# Reading a Binder Interface, One Change at a Time

The target is a metallopeptidase family protein from Parasphingopyxis marina, possibly one domain of it. The binder is a 90-residue minibinder built from three helices. Structures and outcomes here are all computed, not measured, so experiments might tell a different story.

Target sequence: MPDGETMAWQMPSVETMEAMARRSLDTLPQEFLAEMGNVVIRVEDYADADSLKAVGLSHPMELSGLYTGRPIGDKSVSDSGTLPDVIHLYRQPILAEAQDRGISVNQLVHHVLIHEVGHHFGLSDADMHALEDQPD

Starting design: MTKREQRIERAKRLHEKVIKTVETILEELAEYIDPDELEEFEDQLKSIQNYFDYLDENDDDPDDNDFFIAPFAFLLLYSRFREIKEEKGI

In the starting design, binder helices 1 and 3 lie against the target, while helix 2 stays almost entirely clear of it. On helix 1, R10 forms a salt bridge with target E35, and L14 and V18 rest on target F32. On helix 3, F72 sits in a greasy pocket lined by target I114, G118, L123, M128 and L131, with L75 beside it against target L28, P29, F32 and I114. Two side chains on helix 3 hydrogen-bond to the target's backbone: N65 to G122 and Y78 to T27.

Each trial below is compared with the parent, meaning the best design so far. A change is carried forward only when it beats the parent.

## Trial 1: K17G

Is the K17G variant, altered on helix 1, going to bind the target worse?

Result: No, it is predicted to bind better, and G17 joins the parent. K17 lies along target E31, and G17 only grazes it. Elsewhere on helix 1, R7 gains contact with target G73 and R10 with target I72. Losing a positive charge beside an acidic residue might be expected to hurt, so the benefit may come from glycine's small size, which could let the helix settle differently.

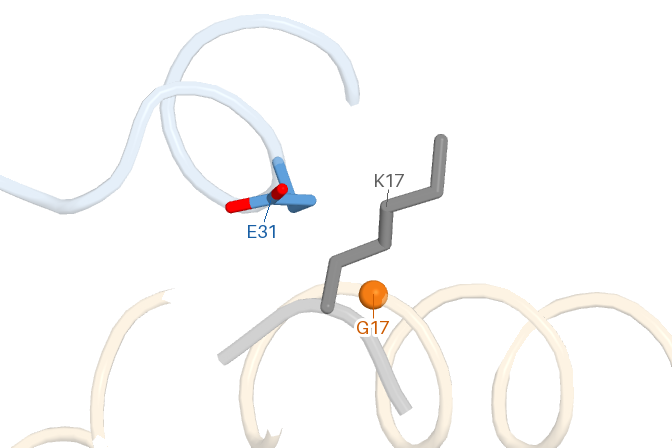
Close-up of K17G with target E31; the old side chain is gray, the new one orange and the target blue. Here and below, any dashes link polar atoms that lie close in one sampled model; the discussion ignores those that don't recur across predictions.

## Trial 2: R7Q

We would like to know, if possible, whether the R7Q variant, near the start of helix 1, should be considered a downgrade from the parent.

Result: No, the model sees an essentially lateral move, and the parent stays. R7 rests on target G73, while Q7 touches it only lightly. Glycine carries no charge, so arginine's charge probably earns little from this particular contact.

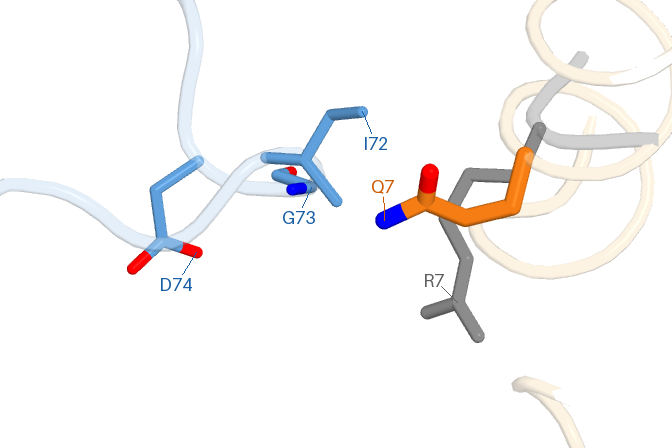
Close-up of R7Q with target I72, G73 and D74.

## Trial 3: K3E with V22L

What is the expected binding outcome of K3E and V22L, two changes on helix 1?

Result: Probably much diminished binding, so the parent stays. Neither position has a steady contact with the target before or after. Binder T21 loses its contact with target P29, while R82 gains a hydrogen bond to target T27. These small shifts don't explain so large a predicted drop, and the trial can't say which change is responsible.

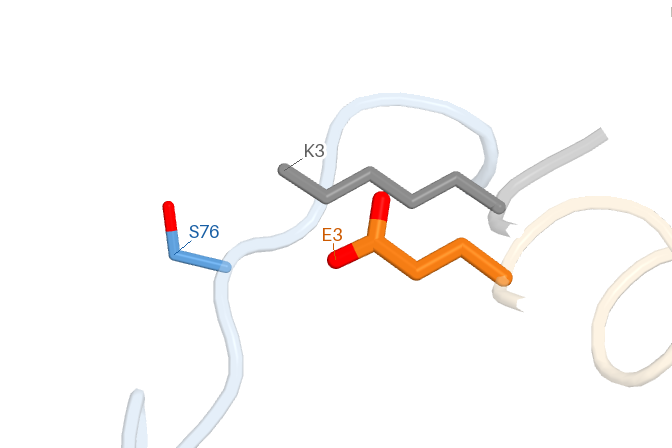
Close-up of K3E with target S76.

## Trial 4: P71A with Y78H

Does the pair P71A and Y78H, both on helix 3, weaken the interaction between the binder and the target?

Result: Yes, the model expects it to weaken greatly, and the parent stays. The Y78 side chain hydrogen-bonds to the backbone of target T27 and lies against target L28 and P29; H78 keeps only P29. Binder residue 71 grazes target F32 either way. Histidine's smaller, more polar ring may fill this spot less well, but the two changes come together, so neither can be blamed alone.

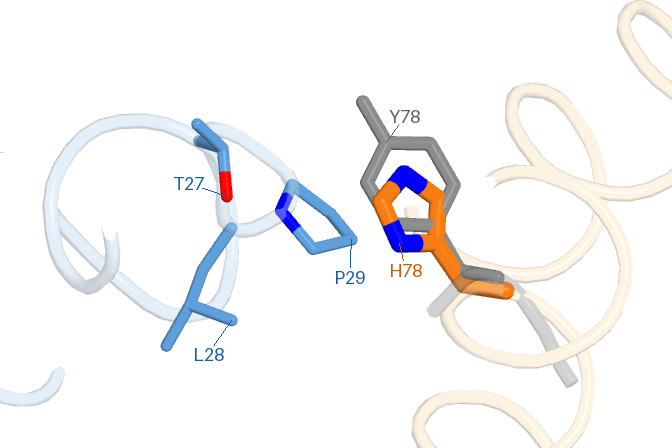
Close-up of Y78H with target T27, L28 and P29.

## Trial 5: F72M with F74L

Is the variant carrying F72M and F74L on helix 3 going to bind the target worse?

Result: No, better, by prediction, and both changes enter the parent. F72 fills the greasy pocket; M72 stays in it, giving up target I114 and L131 but reaching F32 and V117 while holding G118, L123 and M128. Position 74 has no steady target contact in either form. Methionine is greasy yet flexible, which may suit this pocket, though F74L can't be ruled out as a contributor.

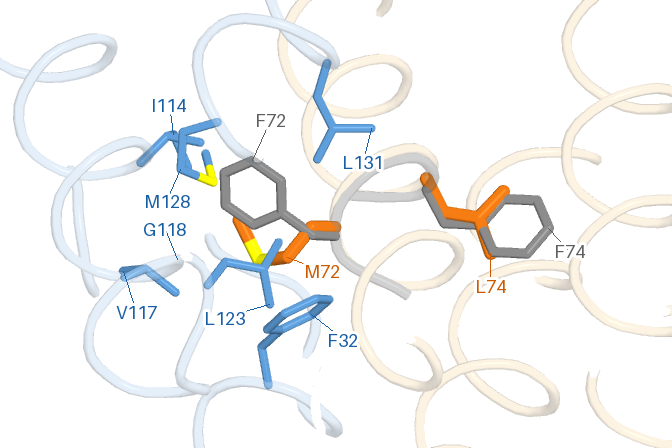
Close-up of F72M and F74L with target F32, I114, V117, G118, L123, M128 and L131.

## Trial 6: L75F

We would like to know, if possible, whether the L75F variant, on helix 3, should be considered a downgrade from the parent.

Result: Yes, a large downgrade in the model's view, and the parent stays. F75 touches the same target residues as L75: L28, P29, F32 and I114. The losses are on helix 1, where R7 gives up its hydrogen bond to the backbone of target F121, R13 its salt bridge with target E35, and V18 its contact with target E31. The bulkier ring probably crowds a space that leucine fits.

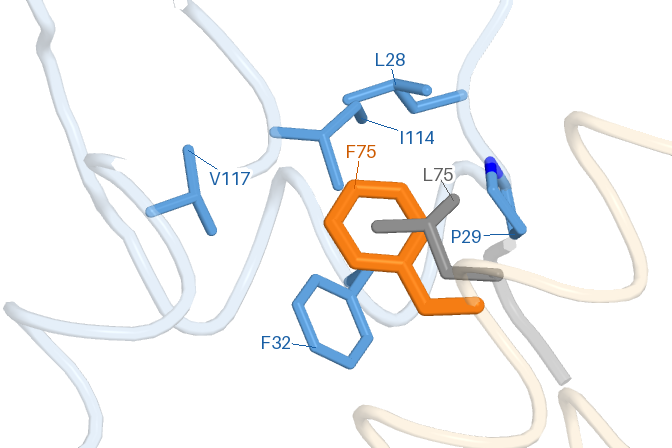
Close-up of L75F with target L28, P29, F32, I114 and V117.

## Trial 7: Q6K

What is the expected binding outcome of Q6K, on helix 1?

Result: Probably unchanged binding, so the parent stays. Position 6 has no steady contact with the target as glutamine or as lysine. Nearby, R10 loses its packing against target E35 and R13 its salt bridge with the same residue. With no direct contact at stake, a near-neutral prediction is unsurprising.

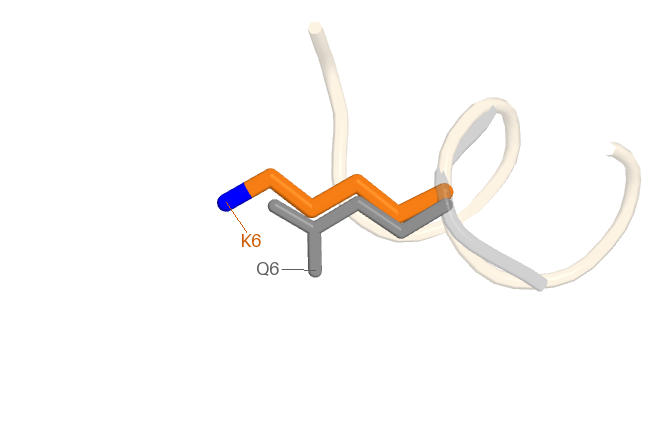
Close-up of Q6K, with no target residue close enough to be drawn.

## Trial 8: R82L

Does R82L, toward the end of helix 3, weaken the interaction between the binder and the target?

Result: No, the interaction is predicted to be essentially unaffected, and the parent stays. R82 leans on target T27, and L82 makes only a faint contact there. R13 also loses its salt bridge with target E35. T27 is uncharged, so arginine's charge likely matters little at this spot.

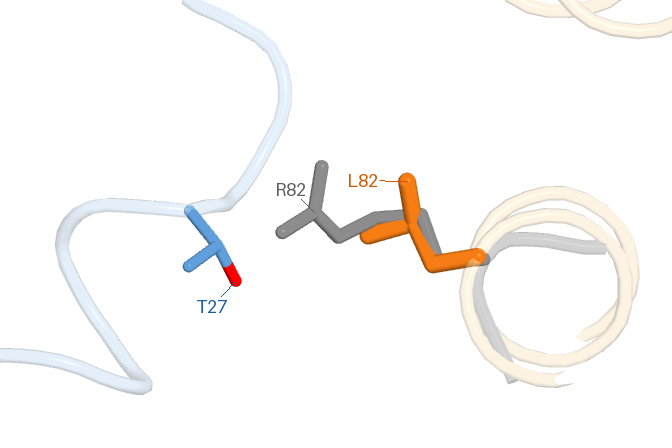
Close-up of R82L with target T27.

## Trial 9: F68M with L76V

Is the variant with F68M and L76V, both on helix 3, going to bind the target worse?

Result: No, about equally well, according to the model, and the parent stays. M68 keeps F68's contact with target F121 and adds L123. V76 only skims target I114 and L131, and loses the E132 contact that L76 has. All four side chains are greasy, which may be why the exchange costs little overall, though opposing effects could also be cancelling.

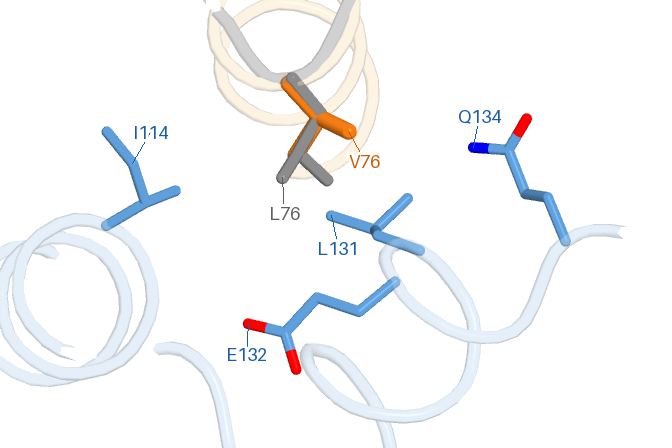
Close-up of L76V with target I114, L131, E132 and Q134.

## Trial 10: N65L with M72Q

We would like to know, if possible, whether the variant with N65L and M72Q on helix 3 should be considered a downgrade from the parent.

Result: Yes, a large predicted downgrade, and the parent stays. The N65 side chain hydrogen-bonds to the backbone of target G122; L65 has no steady contact. M72 touches five residues of the greasy pocket, whereas Q72 keeps none of them and meets only target I114. The whole binder also shifts in the model. A polar side chain is probably a poor match for the pocket, but the loss of N65 may matter as well.

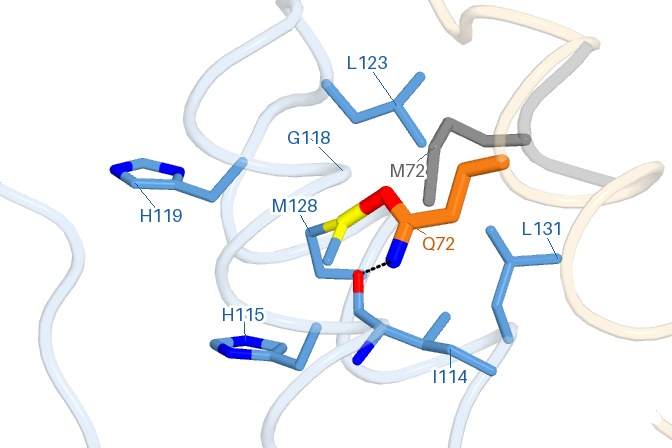
Close-up of M72Q with target I114, H115, G118, H119, L123, M128 and L131.

## Trial 11: I69Y with P71S

What is the expected binding outcome of I69Y and P71S, two changes on helix 3?

Result: Probably diminished binding, so the parent stays. I69 brushes target L123 and L131, while Y69 makes fuller contact with both and adds D127. Binder residue 71 still grazes target F32. Meanwhile N65 loses packing on target G122, L76 loses E132, and R13 loses its salt bridge with E35. Tyrosine's bulk may disturb its neighbours, but P71S could share the blame.

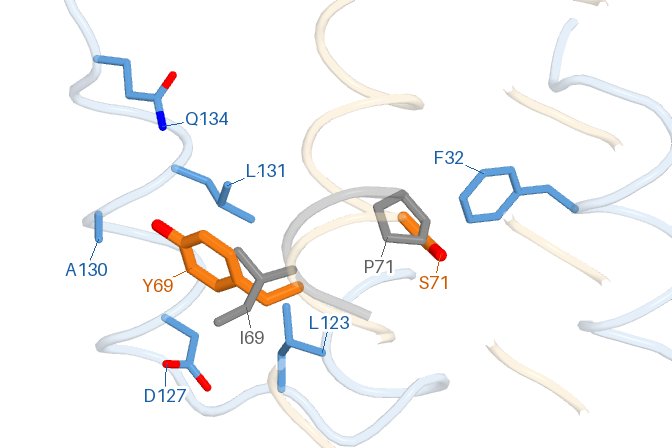
Close-up of I69Y and P71S with target F32, L123, D127, A130, L131 and Q134.

## Trial 12: K3D with M72K

Does the combination of K3D on helix 1 and M72K on helix 3 weaken the interaction between the binder and the target?

Result: Yes, the model expects a large weakening, and the parent stays. K3 lightly touches target G73 and K75, and M72 fills the greasy pocket. For the variant, the model can't place the binder reliably, so its new contacts can't be read. A charged lysine is probably unwelcome among greasy side chains, though K3D may contribute too.

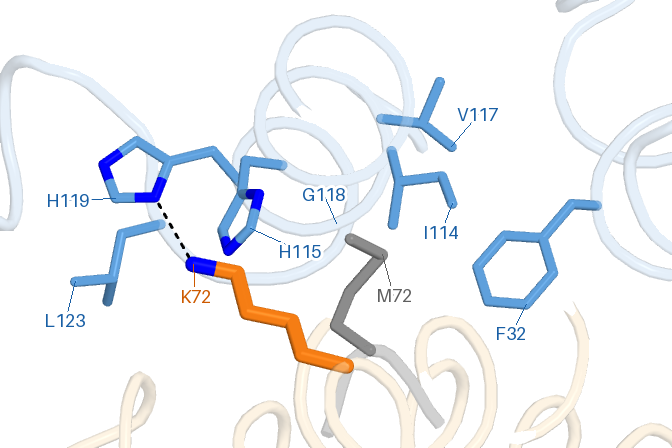
Close-up of M72K with target F32, I114, H115, V117, G118, H119 and L123.

## Trial 13: R10V with D43K

Is the variant with R10V on helix 1 and D43K on helix 2 going to bind the target worse?

Result: No, better, the model predicts, and both changes join the parent. V10 gives up R10's salt bridge with target E35 but still rests on E35 and I72. Position 43 has no steady target contact in either form. M72 gains target F121, while E83 loses a hydrogen bond to H111. Valine may suit greasy I72, but the contacts don't settle which change helps.

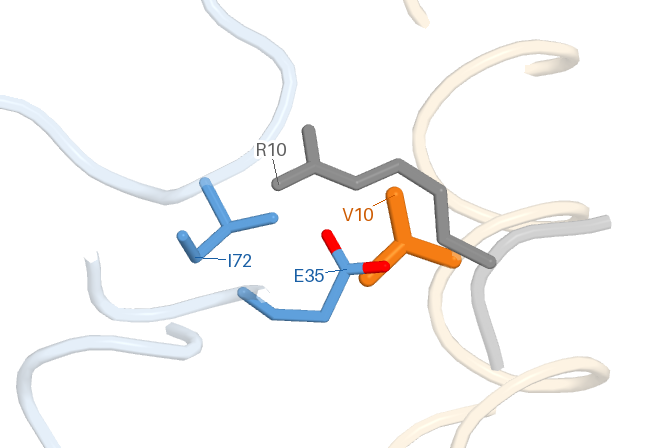
Close-up of R10V with target E35 and I72.

## Trial 14: S47T

We would like to know, if possible, whether the S47T variant, on helix 2, should be considered a downgrade from the parent.

Result: No, essentially a lateral move by prediction, and the parent stays. Position 47 has no steady target contact before or after. E83 regains its hydrogen bond to target H111, and V10 loses I72. Serine and threonine are both small and polar, so a quiet outcome is plausible.

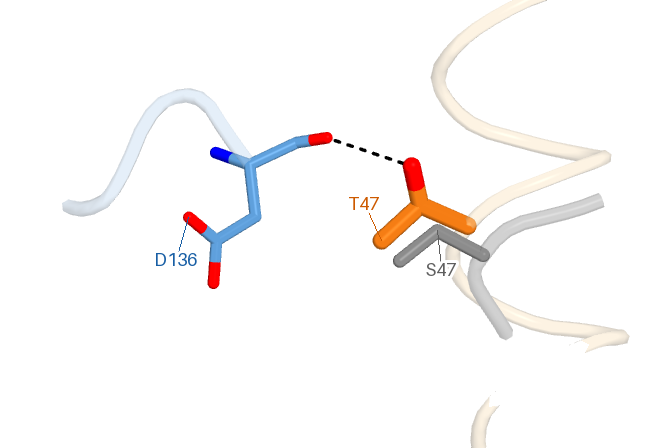
Close-up of S47T with target D136.

## Trial 15: V10R with V18A

What is the expected binding outcome of V10R and V18A, both on helix 1?

Result: Probably unchanged binding, so the parent stays. R10 restores the salt bridge with target E35 and still touches I72. A18 keeps target F32 but drops P29, and its own backbone hydrogen-bonds to E31. T21 picks up P29 and E31, while Y78 loses its hydrogen bond to T27 and its contact with L28. Gains and losses may offset each other, which would hide what either change does alone.

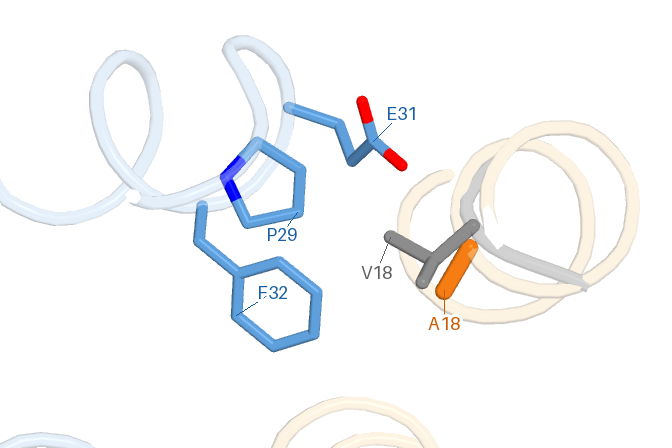
Close-up of V18A with target P29, E31 and F32.

## Trial 16: V10R with R80K

Does the pair V10R, on helix 1, and R80K, on helix 3, weaken the interaction between the binder and the target?

Result: Yes, it is predicted to weaken, and the parent stays. R10 again pairs with target E35, and its side chain also hydrogen-bonds to the backbone of I72. K80 gains contact with target D136, where R80 has no steady one. M72 loses F121, and R13 loses its salt bridge with E35. The new contacts look favourable on paper, so they don't explain the decline.

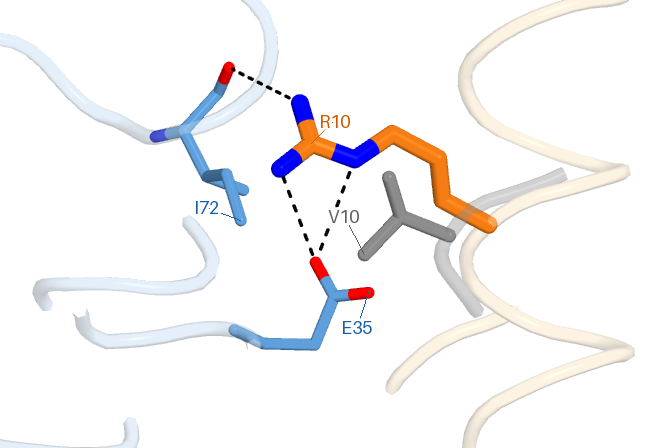
Close-up of V10R with target E35 and I72.

## The Overall Best Design

The best design is the parent left standing after trial 13. It carries K17G, F72M, F74L, R10V and D43K, and is predicted to bind far better than the starting design.

Final design: MTKREQRIEVAKRLHEGVIKTVETILEELAEYIDPDELEEFEKQLKSIQNYFDYLDENDDDPDDNDFFIAPMALLLLYSRFREIKEEKGI

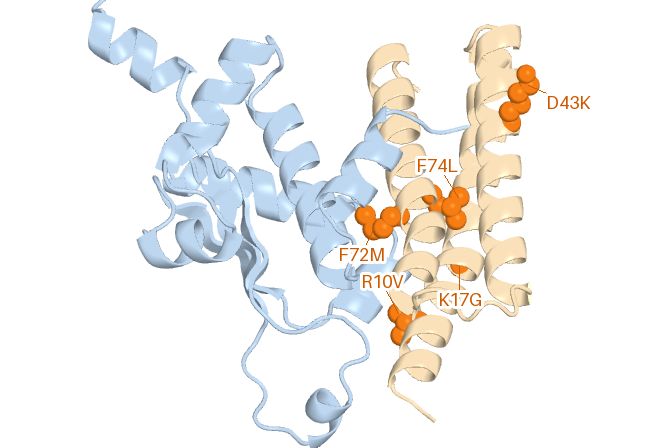
The whole final complex, with the target pale blue, the binder pale orange, and the side chains that differ from the start as orange spheres.

## What This Target Wants from a Binder

The predictions favor a greasy core on helix 3. Position 72 faces the pocket around target V117, G118, L123 and M128 and wants a greasy, uncharged side chain. Methionine does better than phenylalanine there, while glutamine and lysine fall far behind, though each of these results comes with a partner change. Position 75 wants leucine; phenylalanine, tried alone, is far worse. Positions 68 and 76 accept other greasy side chains, at least as a pair.

Around that core, it seems prudent to keep N65 and Y78, whose side chains reach the target's backbone. The evidence is shared with partner changes, and trial 15 loses Y78's hydrogen bond at no predicted cost. I69 and the binder's P71 are also safer left alone.

On helix 1, glycine is favored at position 17, and L14 and V18 cover target F32, though V18A is tolerated alongside V10R. Position 10 is less clear: valine arrives with an improvement, but returning to arginine is neutral in one pairing and worse in another. An acidic residue at position 3 is best avoided, since both attempts fare far worse, again with partners. Positions 6, 7, 47 and 82 tolerate the single changes tried.

Finally, avoid judging a design by its charged contacts alone. The salt bridge between R13 and target E35 disappears in several variants that hold level, and trial 16 gains polar contacts yet is predicted to lose ground.